# Minibinder replacements against Denitrovibrio 8-oxo-dGTP diphosphatase

The target was 8-oxo-dGTP diphosphatase from Denitrovibrio.

Target sequence: MLCWLFYLEVIIKKLDVVAAVIKENDRYFVAKRPDSSHLGGKWEFPGGKIEDGETHQEAIKREMMEEFCVEIDPTNLIGDILHQYPDKLIHLFFYNARISNGEITPTEHPQICWADTDKLLDIGLAEGDFVFTKNFLA

Starting binder sequence: SKEEEDEVMKMFDEYMEEKYQEFLQKMKEKGITDEKEIAKKIKGHKRKYENDKKVLKLMMKQAAQ

The two are predicted to dock like this:
Amino acid sequence: MLCWLFYLEVIIKKLDVVAAVIKENDRYFVAKRPDSSHLGGKWEFPGGKIEDGETHQEAIKREMMEEFCVEIDPTNLIGDILHQYPDKLIHLFFYNARISNGEITPTEHPQICWADTDKLLDIGLAEGDFVFTKNFLA
Amino acid sequence: SKEEEDEVMKMFDEYMEEKYQEFLQKMKEKGITDEKEIAKKIKGHKRKYENDKKVLKLMMKQAAQ
Repeated sequence: MLCWLFYLEVIIKKLDVVAAVIKENDRYFVAKRPDSSHLGGKWEFPGGKIEDGETHQEAIKREMMEEFCVEIDPTNLIGDILHQYPDKLIHLFFYNARISNGEITPTEHPQICWADTDKLLDIGLAEGDFVFTKNFLA
Repeated sequence: SKEEEDEVMKMFDEYMEEKYQEFLQKMKEKGITDEKEIAKKIKGHKRKYENDKKVLKLMMKQAAQ
């Protein structure tokens, strides 16, 4: 009973996040999280929280417009990662996507990079993004 | 045990029902009236909780071996 109640509490607090995997010329677009944010200083495939009632595609498009001022076309789900951080479970959904309009103009991220897979494994990805890279891209 | 698992799943379903009613109320407060938009948002909301239910079952099954 008490063990199962722990899992119920974890699921109630679970956060669902989408991420855009944009590949151009055999390189992937990643951005450095702001120093003041959760996991500040780590690199990520950009994206964000799925809002209540929002589809995954809607969430990815919204986050990329807000964060980089670009329109993107998300396509297929590459994979998903359940990753336990100390205070919450995060469910990450990684989608292939391409830029359909606009030029990347970061609004919040201090740095961006187009990285091949070797660079991705070395650049300092957040743990979930690193696991995704190893399992699905490397 | 099966009885304990069923009790936790019932608690989760009760939680989901509460969150669903809150979600409907929030849409009403935002003035969302278009039937297609309402249906789409409900589908998105329910998809999240159905997925959460599957994850909960998986976690409980793995803990039991």

Every structure and binding outcome here was computed, and none was measured.

## Glu4Arg and Asp52Ala

The Glu4Arg, Asp52Ala mutant was predicted to bind far worse than the starting design, which remained the reference. In the binder's first helix, Glu4 had rested against target Trp4. In its second, Asp52 had touched target Ile11 and formed a salt bridge with Lys14, despite the nearby negative charge of target Asp16. The mutant could not be placed reliably. Losing that bridge was a plausible cause, although Arg4 may have contributed.

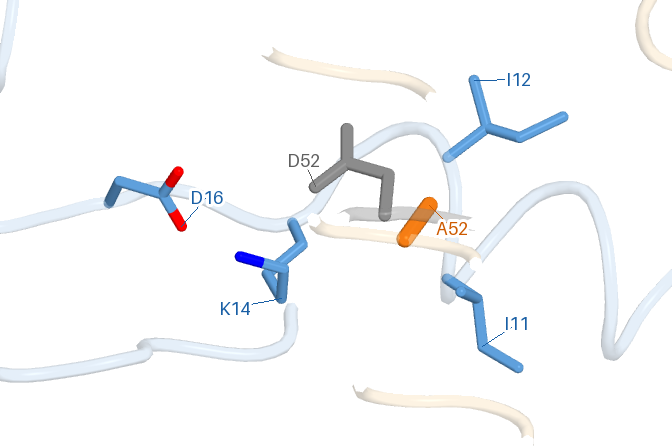
Asp52Ala beside target Ile11, Ile12, Lys14 and Asp16, with the old side chain gray, the new one orange and target residues blue. Dashes in these pictures mark polar contacts in a single prediction; the description keeps to bonds found in a majority of the models.

## Lys41Arg and Lys48Tyr

Lys41Arg with Lys48Tyr was expected to reduce affinity greatly. Binder Lys41 had only grazed target Gly53, whereas Lys48 had paired with target Asp16, close to target Lys14. No dependable bound structure emerged. Arginine preserves a positive charge and tyrosine removes it, making Lys48Tyr the likelier culprit.

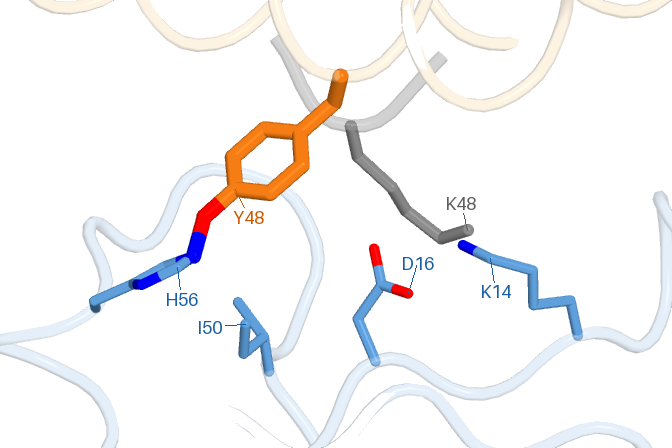
Lys48Tyr with target Lys14, Asp16, Ile50 and His56.

## Met11Ser, Phe12Glu and Asp52Ser

The predicted effect of Met11Ser, Phe12Glu and Asp52Ser was strongly negative. Binder Met11 had covered target Leu5 and Leu8, and binder Phe12 had covered Leu8 and Ile11. Polar replacements probably suited this hydrophobic surface poorly, while Ser52 lacked the charge to pair with target Lys14. The binder's placement became too uncertain to assign new contacts.

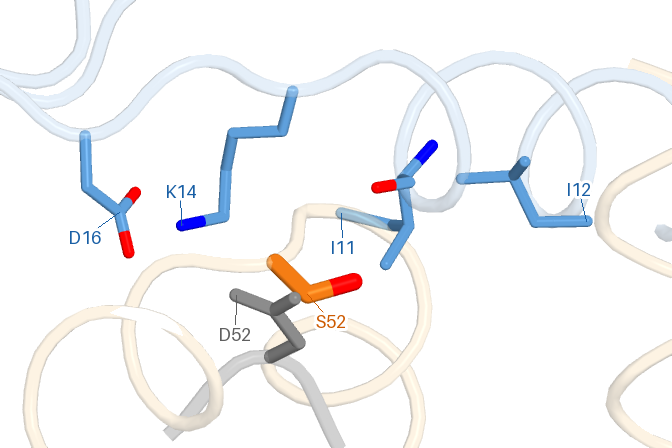
Asp52Ser laid onto the earlier design's pose, with target Ile11, Ile12, Lys14 and Asp16.

## Gly44Leu and Val55Trp

Gly44Leu and Val55Trp left predicted binding about unchanged and were not kept. Leu44 reached target Gly53, Glu54 and Thr55, a loop that glycine had hardly touched. Trp55 retained target Leu82 and added His91, but gave up valine's contacts with Ile11 and Lys14. Binder Lys48 also lost its bridge to target Asp16, and binder Asn51 its hydrogen bond to target His91. Gains and losses may have cancelled.

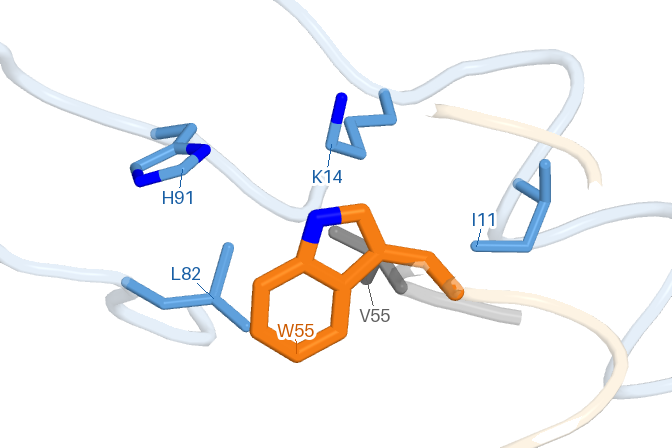
Val55Trp among target Ile11, Lys14, Leu82 and His91.

## Phe12Val and Tyr15Pro

With Phe12Val and Tyr15Pro, the mutant was predicted to bind about as well as the reference, which stayed in place. The smaller Val12 kept target Leu8 but lost Ile11, and Pro15 met target Ile12 as tyrosine had. Although proline usually strains a helix, neighbouring residues may have compensated: binder Val8 reached target Leu8, while binder Met16 and Lys19 engaged target Ile12, the lysine through a hydrogen bond to its backbone.

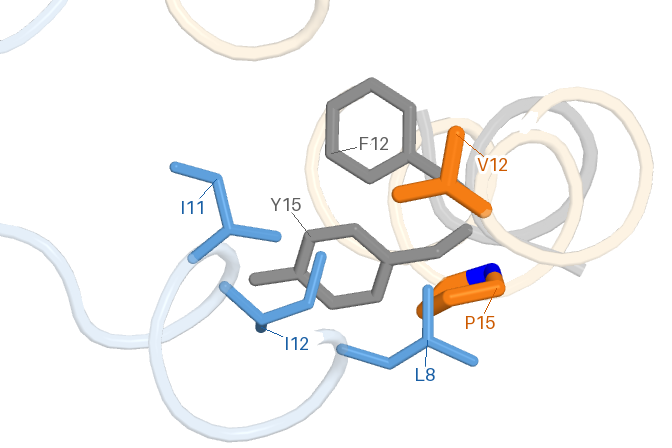
Phe12Val and Tyr15Pro with target Leu8, Ile11 and Ile12.

## Glu7Asp, Val8Ala and Leu56Asn

A large loss of affinity was expected from Glu7Asp, Val8Ala and Leu56Asn. Binder Glu7 and Val8 had contacted target Met1 and Trp4 respectively, and Leu56 had nestled against target Tyr7, Leu8 and Ile11. The mutant had no convincing binding arrangement. A polar amide facing that hydrophobic patch was probably costly, and shortening the other side chains may have added to the loss.

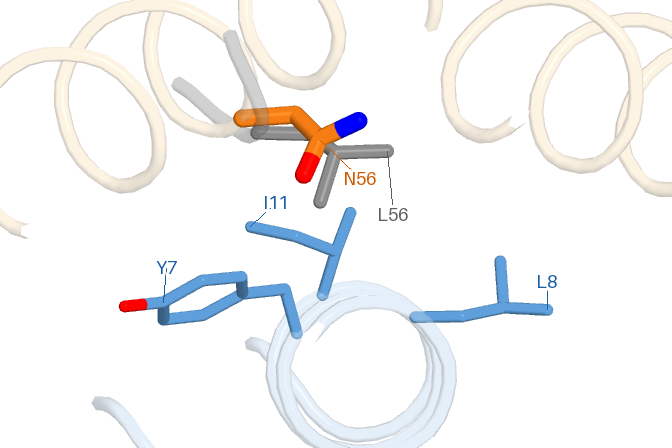
Leu56Asn with target Tyr7, Leu8 and Ile11.

## Met16Phe, Gly44Lys and Leu56Phe

The mutant carrying Met16Phe, Gly44Lys and Leu56Phe was predicted to bind worse. Binder position 16 made no lasting contact in either form. Lys44 lay along target Gly53 to Thr55 and took over the salt bridge to target Glu58 from binder Lys40. Phe56 met the same residues as leucine, but binder Asn51 and Asp52 lost contact with target His91 and Ile11 respectively, suggesting that the larger ring disturbed the neighbouring fit.

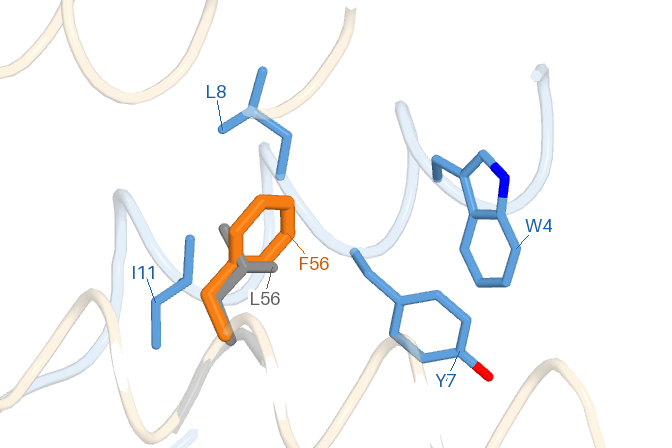
Leu56Phe beside target Trp4, Tyr7, Leu8 and Ile11.

## Glu5Ile, Arg47Ala and Leu56Gln

Glu5Ile, Arg47Ala and Leu56Gln together had a negative predicted effect. Binder Glu5 and Arg47 had made only glancing contacts, which their replacements did not sustain. Gln56 kept target Ile11 but lost Tyr7 and Leu8, and binder Met59 slipped off target Ile11. As with asparagine, the result suggested that position 56 needed a nonpolar side chain.

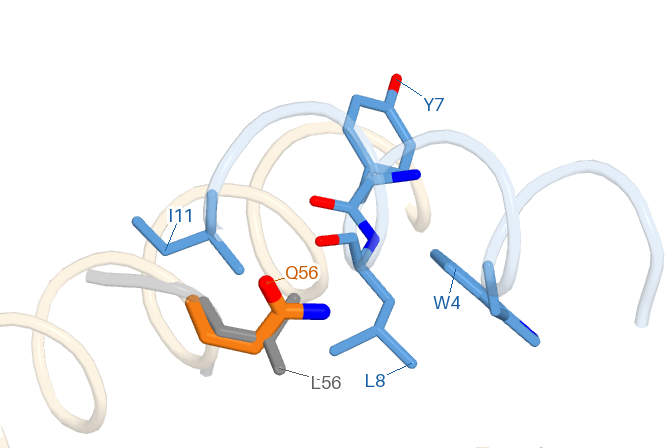
Leu56Gln with target Trp4, Tyr7, Leu8 and Ile11.

## Glu7Arg and Phe23Met

The predicted effect of Glu7Arg and Phe23Met was neutral, and neither was carried forward. Arg7 lost the contact with target Met1, and Met23 lost phenylalanine's contacts with target Asp52 and Gly53. Hydrogen bonds from binder His45 to target Asp52 and from binder Asn51 to target His91 also disappeared. These interactions apparently contributed little.

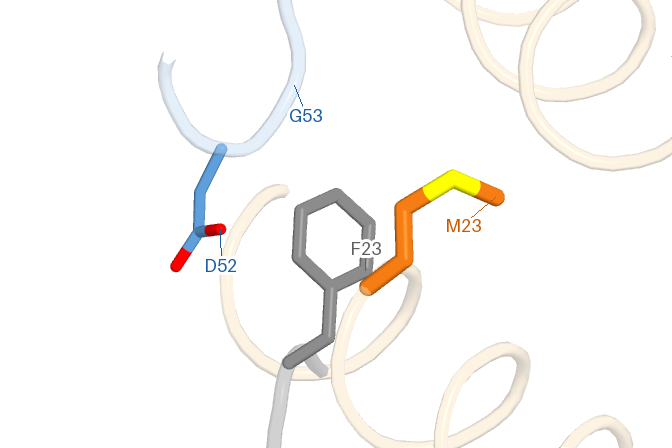
Phe23Met with target Asp52 and Gly53.

## Phe23Arg and Arg47Gln

Phe23Arg with Arg47Gln was expected to enhance affinity, and this mutant became the reference. Arg23 preserved the packing against target Asp52 and Gly53 and added a salt bridge to that aspartate. Where Arg47 had merely brushed target His56 and Tyr95, Gln47 settled against target Thr55 and His56, hydrogen bonding to the His56 backbone and to Gln57.

Binder Lys43 also reached target Thr55, while binder Lys40 lost its salt bridge and binder His45 and Asn51 their hydrogen bonds. A cation facing an acid and an amide facing polar groups plausibly outweighed those losses, but neither replacement was tested alone.

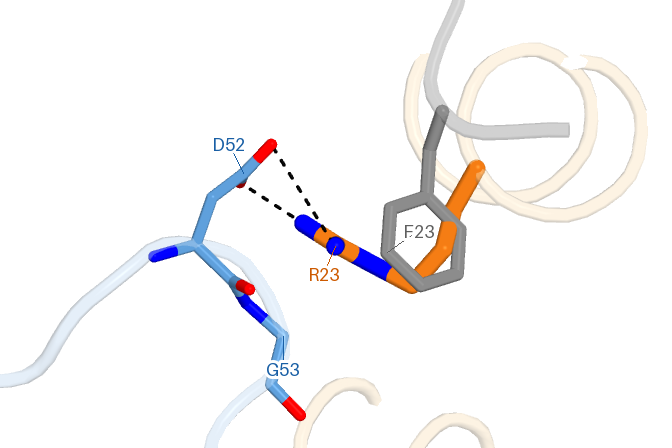
Phe23Arg beside target Asp52 and Gly53.

## Arg23Phe and Gly44Lys

Against the new reference, the Arg23Phe, Gly44Lys mutant was predicted to bind worse. Phe23 still touched target Asp52 and Gly53 but could not form the salt bridge. Lys44 met target Gly53 and Thr55, while binder Lys43 left target Thr55 and binder Gln47 lost its bond to the target His56 backbone. This supported a role for Arg23, although crowding by Lys44 could also have explained the decline.

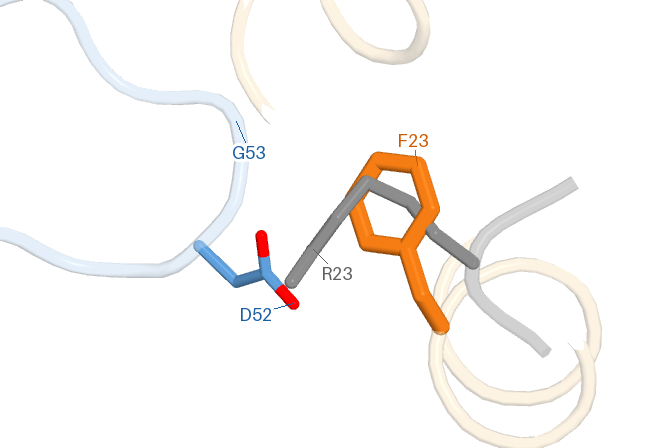
Arg23Phe with target Asp52 and Gly53.

## Arg23Gly, Gln47Leu and Ala63Val

Arg23Gly, Gln47Leu and Ala63Val were expected to reduce affinity. Gly23 no longer engaged target Asp52 or Gly53. Leu47 still touched target His56, but its side chain could not hydrogen bond, and Val63 kept target Tyr7 while losing Trp4. Binder Lys40 regained its bridge to target Glu58, which seemingly did not repay the polar interactions removed.

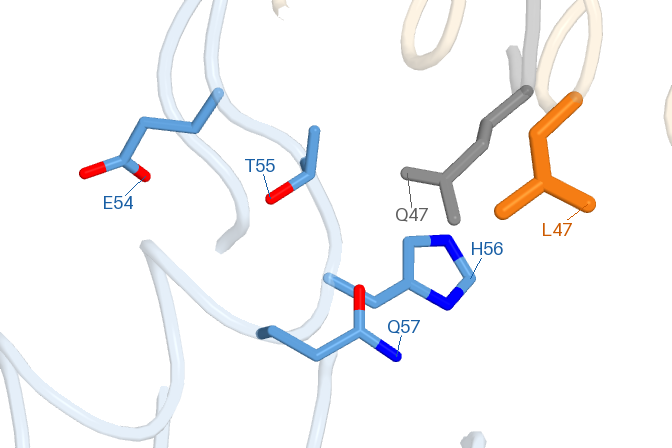
Gln47Leu beside target Glu54, Thr55, His56 and Gln57.

## Lys40Asn, Lys43Glu and Leu56Ile

The predicted effect of Lys40Asn, Lys43Glu and Leu56Ile was positive, and all three joined Arg23 and Gln47 in the reference. Asn40 added a hydrogen bond to target Glu58, which lysine had only leaned on, and Glu43 kept the contact with target Thr55. Ile56 held target Tyr7 and Ile11 but released Leu8.

The binder's first helix also changed partners. Its Phe12 and Tyr15 gained target Trp4 and its Val8 gained target Tyr7, while its Met11 and Phe12 left target Leu8 and its Tyr15 left target Ile12. Isoleucine, branched closer to the backbone, may have allowed this aromatic packing, though its share of the gain was not isolated.

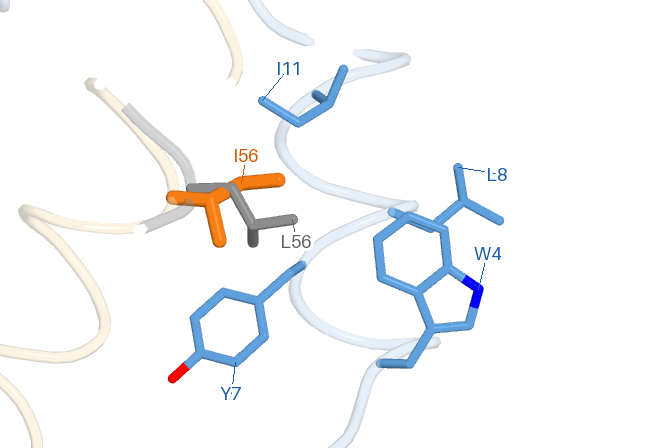
Leu56Ile among target Trp4, Tyr7, Leu8 and Ile11.

## Val8Met and Met59Val

Little change in affinity was expected from Val8Met and Met59Val, so the reference was retained. The longer Met8 added target Cys3 and Trp4 to its contact with Tyr7, whereas the shorter Val59 kept target Phe6 and Tyr7 but lost Val10. Binder Ile56 also left target Tyr7. Extra packing from one helix may have balanced reduced packing from the other.

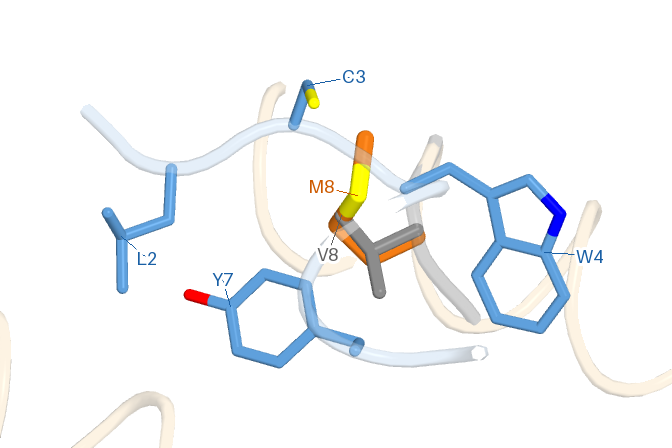
Val8Met with target Leu2, Cys3, Trp4 and Tyr7.

## Glu43Pro, Asp52Ser and Leu58Arg

The Glu43Pro, Asp52Ser, Leu58Arg mutant was predicted to bind far worse. Binder Glu43 had contacted target Thr55, binder Asp52 had bridged to target Lys14, and binder Leu58 had scarcely reached target Leu82. As with the earlier mutants lacking that aspartate, no reliable complex was obtained. The missing charge was again suspect, but proline could also have disrupted the second helix.

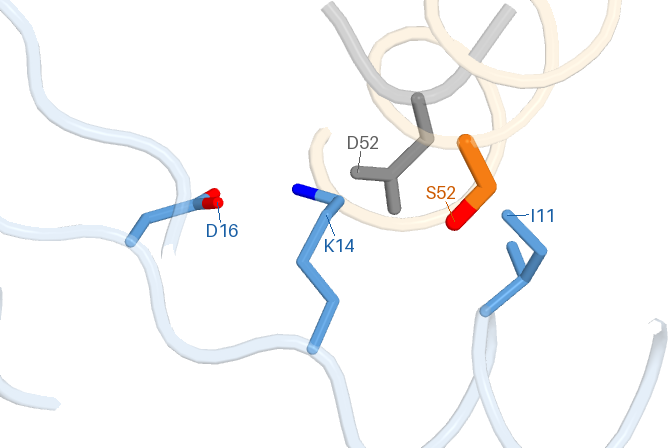
Asp52Ser beside target Ile11, Lys14 and Asp16.

## Glu5Leu and Ile56Phe

Glu5Leu and Ile56Phe had a strongly negative predicted effect. Binder position 5 stayed at the fringe of the interface. Phe56 added target Leu8 to Tyr7 and Ile11, while binder Met11 and Phe12 shifted from target Trp4 back to Leu8 and binder Val8 left target Tyr7. The bulky ring appeared to undo the packing that had arrived with Ile56.

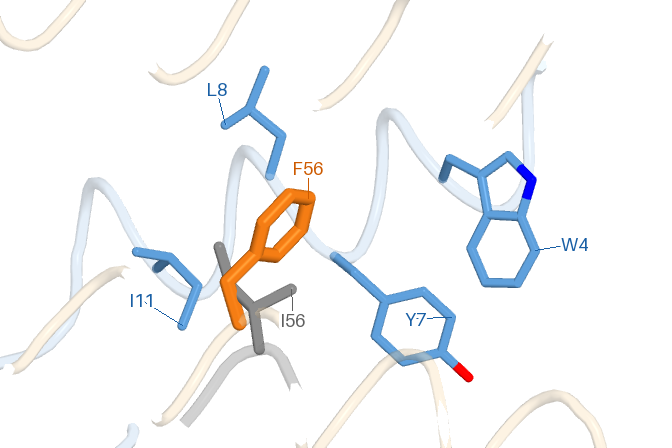
Ile56Phe with target Trp4, Tyr7, Leu8 and Ile11.

## Val8Phe, Met11Phe and Met59Ile

Combining Val8Phe, Met11Phe and Met59Ile was expected to reduce affinity. Phe8 added target Trp4, Phe11 added target Leu8, and Ile59 kept target Tyr7 and Val10 but lost Phe6. Meanwhile binder Phe12 and Tyr15 came away from target Trp4, and binder Ile56 from target Tyr7. The new rings may have displaced side chains that had fitted better.

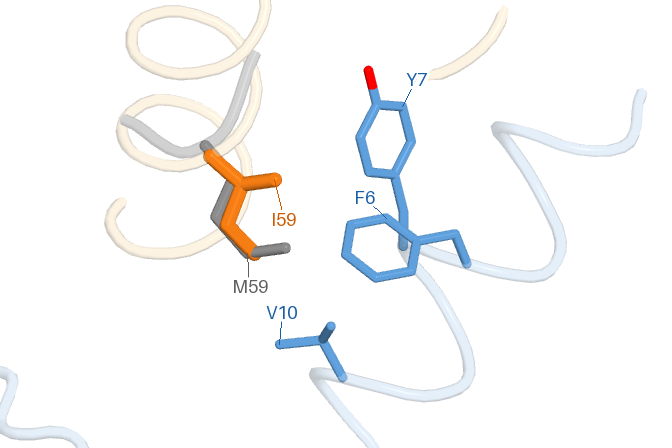
Met59Ile beside target Phe6, Tyr7 and Val10.

## Val8Lys and Ile56Met

With Val8Lys and Ile56Met, the mutant was predicted to bind worse. Lys8 touched target Trp4 as well as Tyr7, and Met56 retained isoleucine's partners, target Tyr7 and Ile11. Binder Phe12 and Tyr15 again lost target Trp4, with Tyr15 returning to target Ile12. Either the long, charged lysine or the more flexible methionine could have loosened the aromatic cluster.

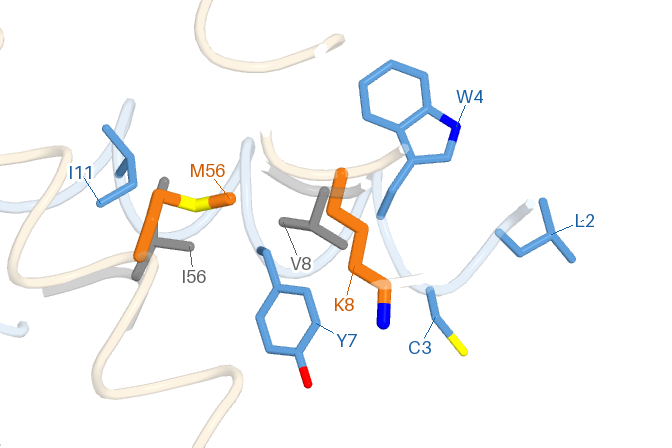
Val8Lys and Ile56Met with target Leu2, Cys3, Trp4, Tyr7 and Ile11.

## The design with Phe23Arg, Lys40Asn, Lys43Glu, Arg47Gln and Leu56Ile

The best design overall carried these five replacements. It was predicted to bind far better than the starting binder, and its interface was modelled with confidence.

Final binder sequence: SKEEEDEVMKMFDEYMEEKYQERLQKMKEKGITDEKEIANKIEGHKQKYENDKKVIKLMMKQAAQ

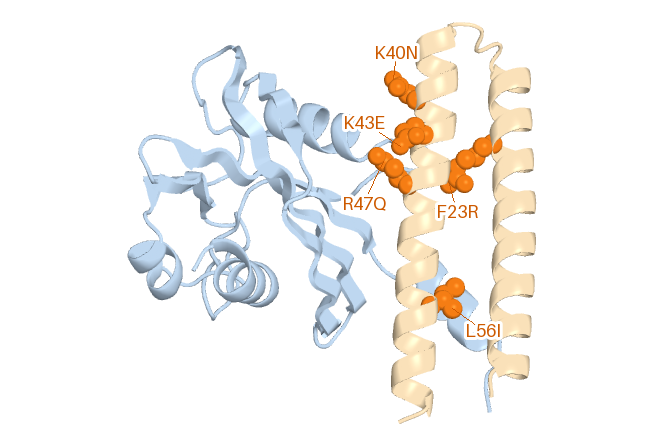
The whole final complex, with the target pale blue, the binder pale orange and side chains that differ from the start as orange spheres.

## What this target wanted from a binder

The predictions favored close hydrophobic packing around the target's N-terminal helix. Binder Met11, Phe12 and Tyr15 gathered on target Trp4, while binder Val8, Val55, Ile56, Met59 and Met60 together covered a surface including target Tyr7, Val10 and Ile11. Position 56 appeared to need a branched aliphatic side chain, since every mutant with asparagine, glutamine, phenylalanine or methionine there fared worse.

Beside that patch, the predictions favored complementary charges, with binder Asp52 facing target Lys14 and binder Lys48 facing target Asp16. The evidence was firmer for the aspartate, because one mutant lost the lysine's bridge without a net cost. Along target residues 52 to 58, they favored a cation at binder position 23 and hydrogen-bonding amides at positions 40 and 47.

Because replacements always came in groups, these preferences remained inferences. The predictions argued most against removing the acid at binder position 52, putting polar or aromatic groups at position 56, and pulling binder Phe12 and Tyr15 away from target Trp4.